# Designing a minibinder for an archaeal FAD-binding domain

How can a small helical protein cover exposed hydrophobic side chains while satisfying the backbone groups and charges between them? That problem is posed by the FR-type FAD-binding domain of the electron transfer subunit of a probable dihydroorotate dehydrogenase B (NAD(+)) from Methanocaldococcus jannaschii.

Target sequence: EKPVICRIKEIIEESPTVKTFVVDKDFDFKPGQFAMLWLPGVDEKPFGFSSKNSFSVARVGEFTKKMHELKEGDIIGVRGPYGTYFEP

Starting 90-residue minibinder: MIEELKEELIKYAEEKDFKKYKKTAKKLIKEFIKENPDLEKEIKDIVDEYGFFDDEIDEDIKDLGSIRGYINQQQAFINYLFYLLEKKNQ

Folding the sequences together gives this model.
Amino acid sequence: EKPVICRIKEIIEESPTVKTFVVDKDFDFKPGQFAMLWLPGVDEKPFGFSSKNSFSVARVGEFTKKMHELKEGDIIGVRGPYGTYFEP
Amino acid sequence: MIEELKEELIKYAEEKDFKKYKKTAKKLIKEFIKENPDLEKEIKDIVDEYGFFDDEIDEDIKDLGSIRGYINQQQAFINYLFYLLEKKNQ
Repeated sequence: EKPVICRIKEIIEESPTVKTFVVDKDFDFKPGQFAMLWLPGVDEKPFGFSSKNSFSVARVGEFTKKMHELKEGDIIGVRGPYGTYFEP
Repeated sequence: MIEELKEELIKYAEEKDFKKYKKTAKKLIKEFIKENPDLEKEIKDIVDEYGFFDDEIDEDIKDLGSIRGYINQQQAFINYLFYLLEKKNQ
């Protein structure tokens, strides 16, 4: 499955260690689904959706630290949504 | 065992009991690797990336902003494990 190429439109600082990345494409997800976020030339990791077009990333390891170095206009790949989750 | 842990994780997520969720998730990760040794390297890579066994990151989970990032990542990883299990059983 090839990732959808997205451009970062906005970066929201949620806390000292958490940023939300808003992208230029919408995804029709259900609660509990996840996406694989891809940094070209680096890696990909699973993240939950914060909205139809945004993902919140906590800076912990090397991949998420590199995510936090991104700027508006930078490119990421998005594969998904994947998975299911029981609704409350 | 894995199915029982899955039910517990769904419960703790709904209750927003993130400490019990993480504790139960650690058990699931260990059992998942035991039953799926071929996935061990991939799973441990993500475990390390998200700091699942590093209790020091819990000090950063203090408010809604931090919960949105840390908890969402942890839950996404667990849901990814269930996705991998479903694909393996097909």

All structures and changes in binding described here are computed predictions, not measurements. Each round mutates the current lead, the best design so far, and only improvements are carried forward. Target residues are labelled as such; all others are the binder's.

## Round 1: D63E, G65S, L85K

Problem: D63 grazes target S15, G65 lies near target E14, S15 and V18, and L85 makes no lasting contact. Verdict on these mutations?

Solution: Strongly detrimental, by prediction. None of the new residues holds a contact, and the binder shifts, breaking D45's salt bridge to target K45. The local contacts do not explain the shift.

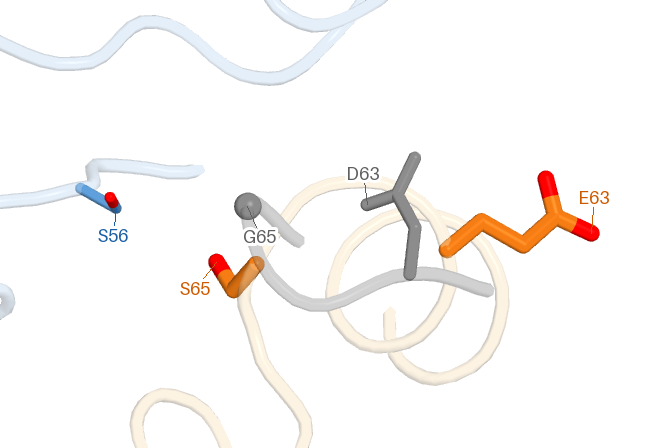
G65S and D63E near target S56, with the old binder overlaid on the new pose, old side chains gray, new ones orange and target residues blue. Dashes in these pictures mark polar contacts in a single prediction; some don't hold up in repeat predictions, and the text doesn't count them.

## Round 2: I46Y, E49D, A76L

Problem: I46 rests against target K45 and P46, E49 hydrogen-bonds to the target backbone from G61 to T64, and A76 meets target P46 and F47. Is the effect on affinity enhancing, neutral or detrimental?

Solution: Predicted to be highly detrimental. No reliable bound arrangement emerges. Enlarging two packed residues while shortening a hydrogen-bonding one may spoil the fit.

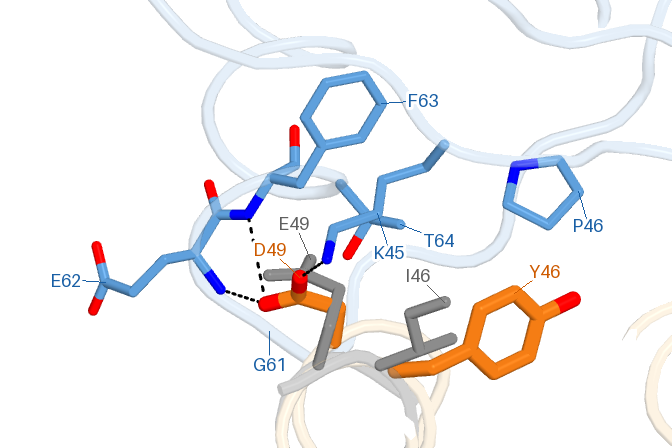
E49D and I46Y with target K45, P46 and G61 to T64.

## Round 3: E3K, E49D, G69D

Problem: E3 has no stable contact, E49 lies against target K45 while bonding to the target's G61 to T64 stretch, and G69 skims target V18, S56 and A58. Would these mutations help or hurt?

Solution: Hurt, in the model. D49 keeps the hydrogen bonds but leaves target K45, D69 finds no partner, and the pose moves. The shorter acid may pull the binder over, or D69 may crowd it.

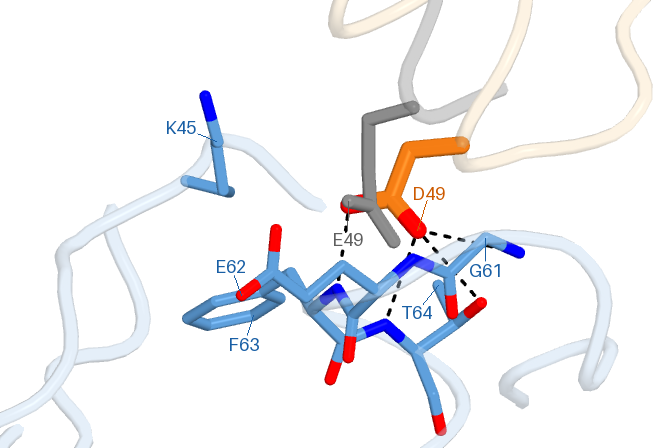
E49D with target K45 and G61 to T64.

## Round 4: S66A, Y80R

Problem: S66 brushes target S15 and V18, while Y80 covers target F34, M36 and P46. Do these mutations improve complementarity?

Solution: No, predicted binding worsens greatly. Both replacements keep the same neighbours, but I46 loses target K45. Charged arginine probably suits the hydrophobic patch less than a ring does, although S66A may contribute.

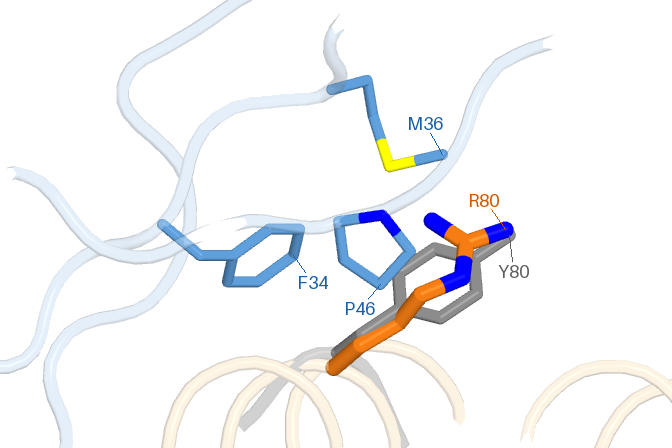
Y80R with target F34, M36 and P46.

## Round 5: G69A, A76G, E86D

Problem: G69 skims target V18, S56 and A58, A76 sits on target P46 and F47, and E86 grazes target T84. Is the mutated version a better binder than the current lead?

Solution: No, it is predicted to be poorer. In a shifted pose, A69 meets target E14, G76 makes only glancing contacts and D86 makes none that last. Removing the methyl at 76 may loosen packing and destabilize the helix.

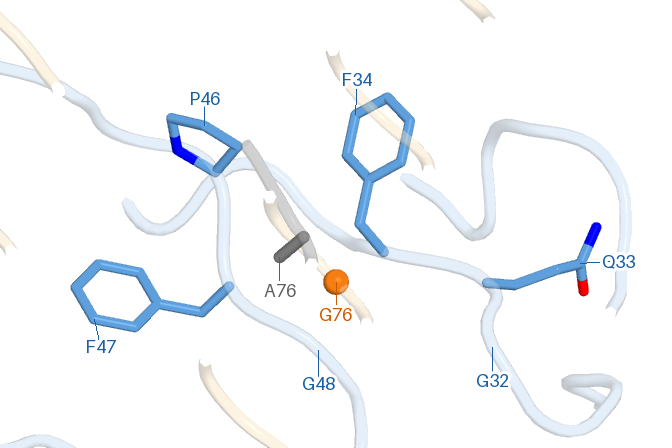
A76G with target G32 to F34 and P46 to G48.

## Round 6: D63E, G65S, F77A

Problem: D63 and G65 lie lightly against the region around target S15, and F77 only brushes target P46. How does this variant compare with the current lead?

Solution: It is predicted to outperform the lead, and all three mutations are kept. S65 hydrogen-bonds to the backbone of target E14 and S66 to target S15, although R68 loses its salt bridge to target E14. E63 and A77 remain peripheral. The new bonds plausibly help, but D63E and G65S also appear in round 1, so their effect seems to depend on context.

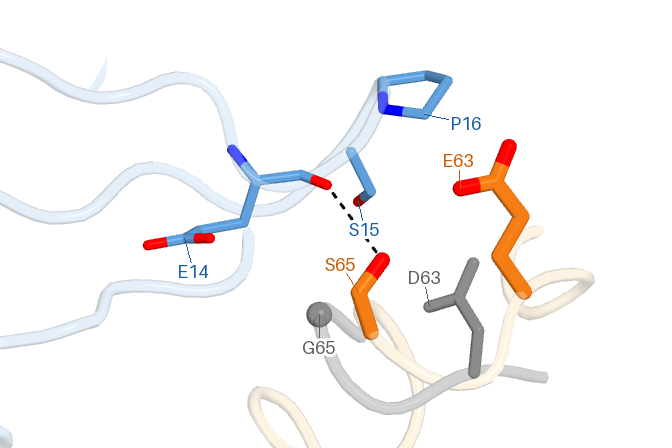
G65S and D63E with target E14, S15 and P16.

## Round 7: E40D, Y50M

Problem: E40 has no stable contact. Y50 leans on target K45 and P46 and hydrogen-bonds to the latter's backbone. Verdict on this pair?

Solution: Beneficial, by prediction, and both are carried forward. M50 gives up the hydrogen bond and nestles against target P46 and F47, while D40 stays uninvolved. Elsewhere, K6 bonds to the backbone of target Y85 and L9 reaches target F86. Flexible methionine may let the binder settle, but its effect is not isolated.

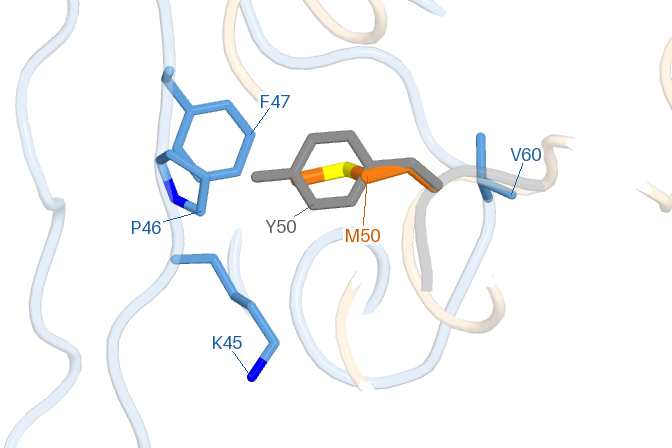
Y50M with target K45, P46, F47 and V60.

## Round 8: E3D, Y80W

Problem: E3 does not engage the target, while Y80 covers target F34, M36 and P46. Are these mutations enhancing, neutral or detrimental?

Solution: Neutral for predicted affinity. W80 covers the same patch, D3 stays uninvolved, and M50 loses target P46. The patch appears to accept either aromatic side chain without rewarding extra size.

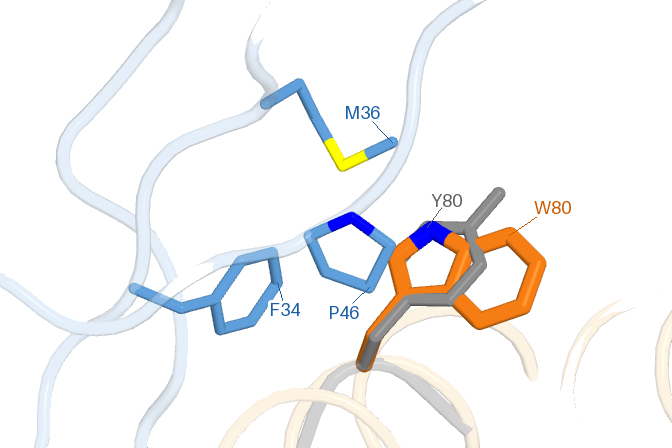
Y80W with target F34, M36 and P46.

## Round 9: N72M, Q75R

Problem: N72 grazes target G48 and F49, and Q75 rests on target F86. Would these mutations help or hurt the interaction?

Solution: They are expected to hurt. M72 only brushes target F49, and R75 stays on target F86. Y70 loses its hydrogen bond to target T17 and its contact with target V18, suggesting that the longer side chains disturb the helix's seating.

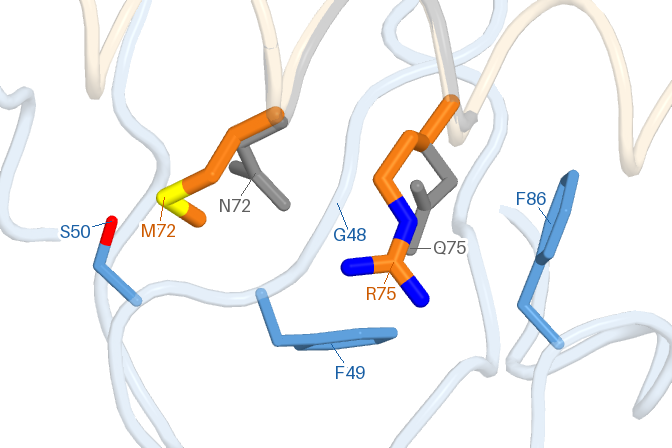
N72M and Q75R with target G48, F49, S50 and F86.

## Round 10: K6M, L28I, Y83I

Problem: K6 lies against target Y85 and bonds to its backbone, L28 grazes that same residue, and Y83 spans target F34 and Y82. Does complementarity improve?

Solution: No, computed binding worsens sharply. M6 and I28 hold no contacts, and I83 keeps only target F34. Methionine cannot replace lysine's hydrogen-bond donor, and isoleucine lacks the ring's reach, so either loss could matter.

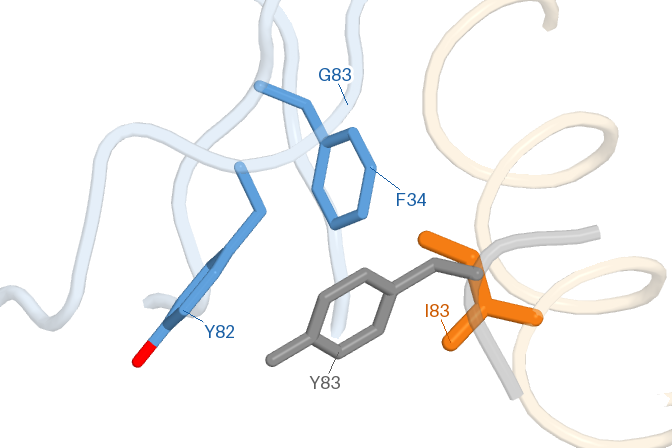
Y83I with target F34, Y82 and G83.

## Round 11: I2L, M50F, F82E

Problem: I2 brushes target Y85, F82 presses against it, and M50 sits on target P46 and F47. How does this variant compare with the current lead?

Solution: It is predicted to underperform. F50 adds contact with target K45, but L2, E82 and K6 all lose target Y85. Replacing the ring at 82 with a carboxylate probably removes useful hydrophobic cover.

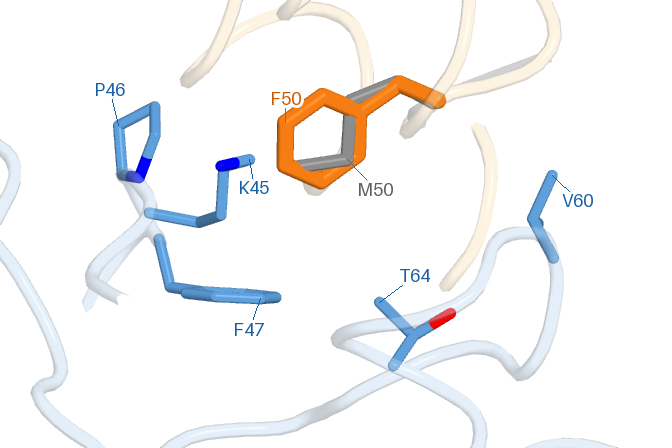
M50F with target K45, P46, F47, V60 and T64.

## Round 12: S65N, N79Y

Problem: S65 bonds to the backbone of target E14. N79 bonds to the backbone of target G32, T84 and Y85, tucked among target F34, G83 and F86. Is the mutated version a better binder?

Solution: No, it is modelled as much poorer. N65 preserves serine's contacts, whereas Y79 touches target G32, F34 and Y85 without those hydrogen bonds. K6's bond to target Y85 also goes. A bulky ring probably cannot replace the compact amide at 79.

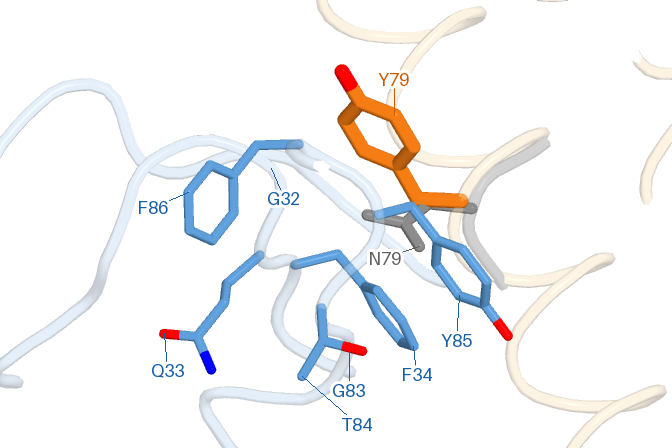
N79Y with target G32 to F34 and G83 to F86.

## Round 13: G51E, D60E

Problem: G51, in a loop, skims target V60, and D60 grazes target T17. Verdict on these mutations?

Solution: Detrimental, in the prediction. Neither glutamate finds a partner, D45 loses its salt bridge, and E49 loses its backbone bond to target G61. The loop may need glycine's flexibility to position the preceding helix.

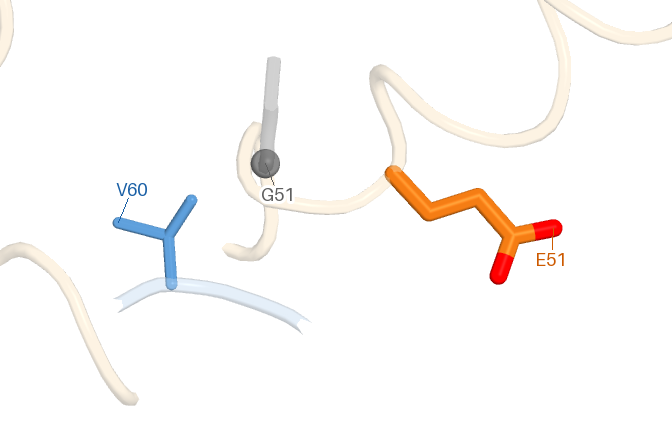
G51E with target V60.

## Round 14: L28Y, D45E

Problem: L28 brushes target Y85. D45 forms a salt bridge with target K45 while lying near the like-charged target D43. Is the effect enhancing, neutral or detrimental?

Solution: Severely detrimental to predicted affinity. E45 loses the bridge but stays near target D43, probably leaving repulsion uncompensated. Y28 holds no contact, and its bulk may explain why K6 and L9 leave target Y85 and F86.

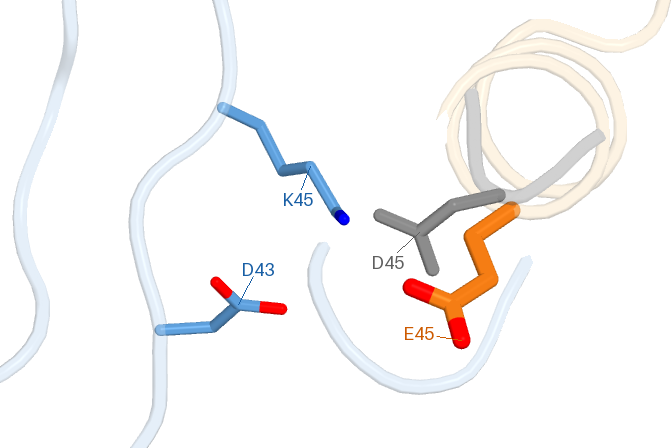
D45E with target D43 and K45.

## Round 15: E3L, I78M, Y83F

Problem: E3 has no lasting contact, I78 fits against target Y85 and F86, and Y83 spans target F34 and Y82. Would these mutations help or hurt?

Solution: Hurt considerably, by prediction. F83 keeps both aromatic partners and L3 stays uninvolved, but M78 disengages, and K6's hydrogen bond and L9's packing disappear. Losing isoleucine's branched shape is a plausible cause, though it is not tested alone.

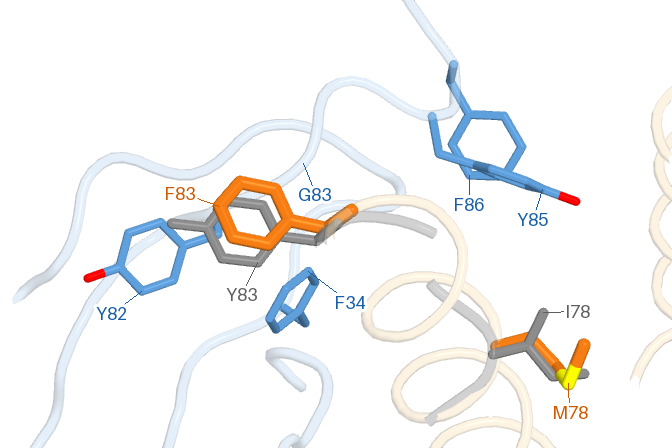
Y83F and I78M with target F34, Y82, Y85 and F86.

## Round 16: A76H, N79F

Problem: A76 sits on target F47, and N79 links the backbone of target G32, T84 and Y85. Do these mutations improve complementarity?

Solution: No, modelled binding worsens. H76 meets target G48 instead, and F79 merely rests on target G32. As in round 12, a ring at 79 forfeits the amide's hydrogen bonds, which likely contributes.

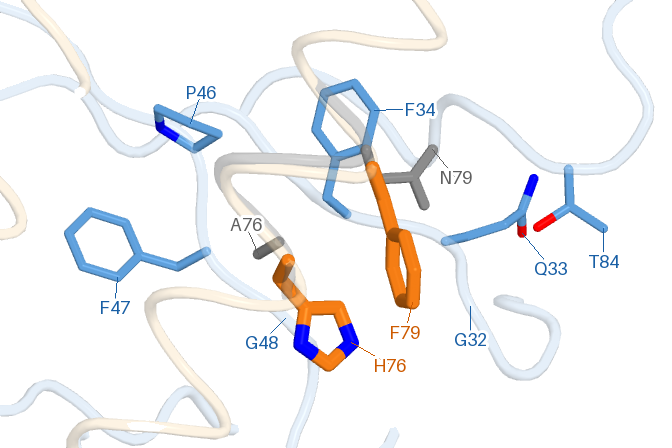
N79F and A76H with target G32, F34, F47, G48 and T84.

## Round 17: M50Y, Q74Y, L85K

Problem: M50 lies against target P46 and F47, while Q74 and L85 make no stable contact. Is the mutated version a better binder than the current lead?

Solution: Yes, it is predicted to be better, and all three mutations are kept. Y50 retains that packing and regains its bond to the backbone of target P46, while I57 reaches target V60. Y74 and K85 do not engage the target. Because round 7 improves with the opposite change at 50, tyrosine cannot simply take the credit; the other mutations may act indirectly.

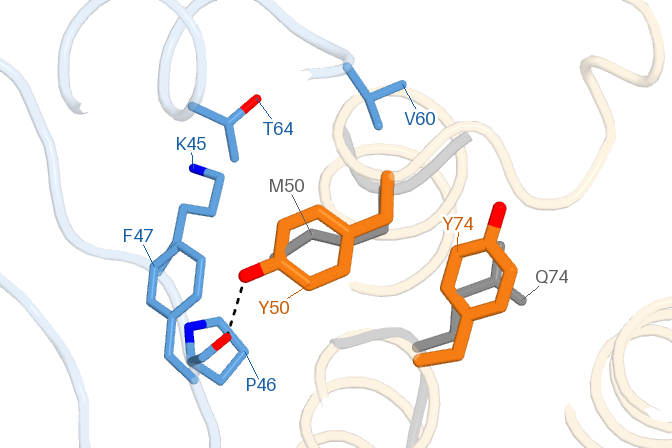
M50Y and Q74Y with target K45, P46, F47, V60 and T64.

## The resulting design

The round 17 design is the overall best, with far better predicted binding than the start. It carries E40D, D63E, G65S, Q74Y, F77A and L85K, with position 50 back to tyrosine.

Final sequence: MIEELKEELIKYAEEKDFKKYKKTAKKLIKEFIKENPDLDKEIKDIVDEYGFFDDEIDEDIKELSSIRGYINQYQAAINYLFYLKEKKNQ

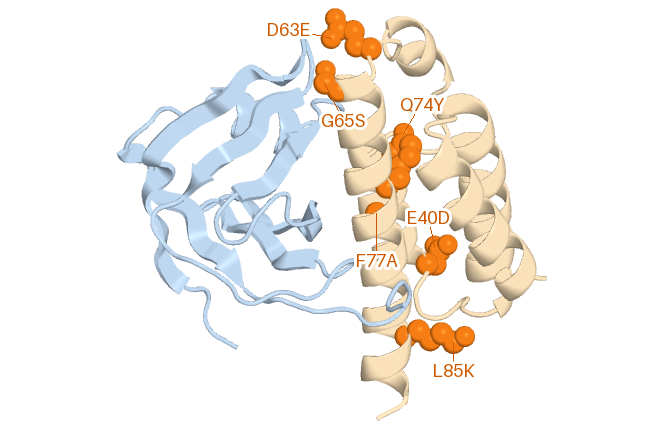
The final complex, with the target pale blue, the binder pale orange and side chains that differ from the start as orange spheres.

## What this target wants from a binder

The predictions favor polar groups that reach the target's backbone, surrounded by hydrophobic packing. On the binder's third helix, that means glutamate at 49 for target G61 to T64, aspartate at 45 for target K45, isoleucine at 46, and tyrosine or methionine at 50 against target P46 and F47.

On the fifth helix, they favor asparagine at 79 for its backbone bonds, alanine at 76, and tyrosine or tryptophan at 80 over target F34, M36 and P46. I78, F82 and Y83 cover the target's aromatic loop residues, joined by K6 from the first helix. S65, S66, Y70 and Q73 supply further hydrogen bonds.

The predictions disfavor designs with a ring at 79, a charge at 80 or 82, altered acid lengths at 45 or 49, or glutamate in place of G51. Since the mutations come in groups, each preference remains an inference.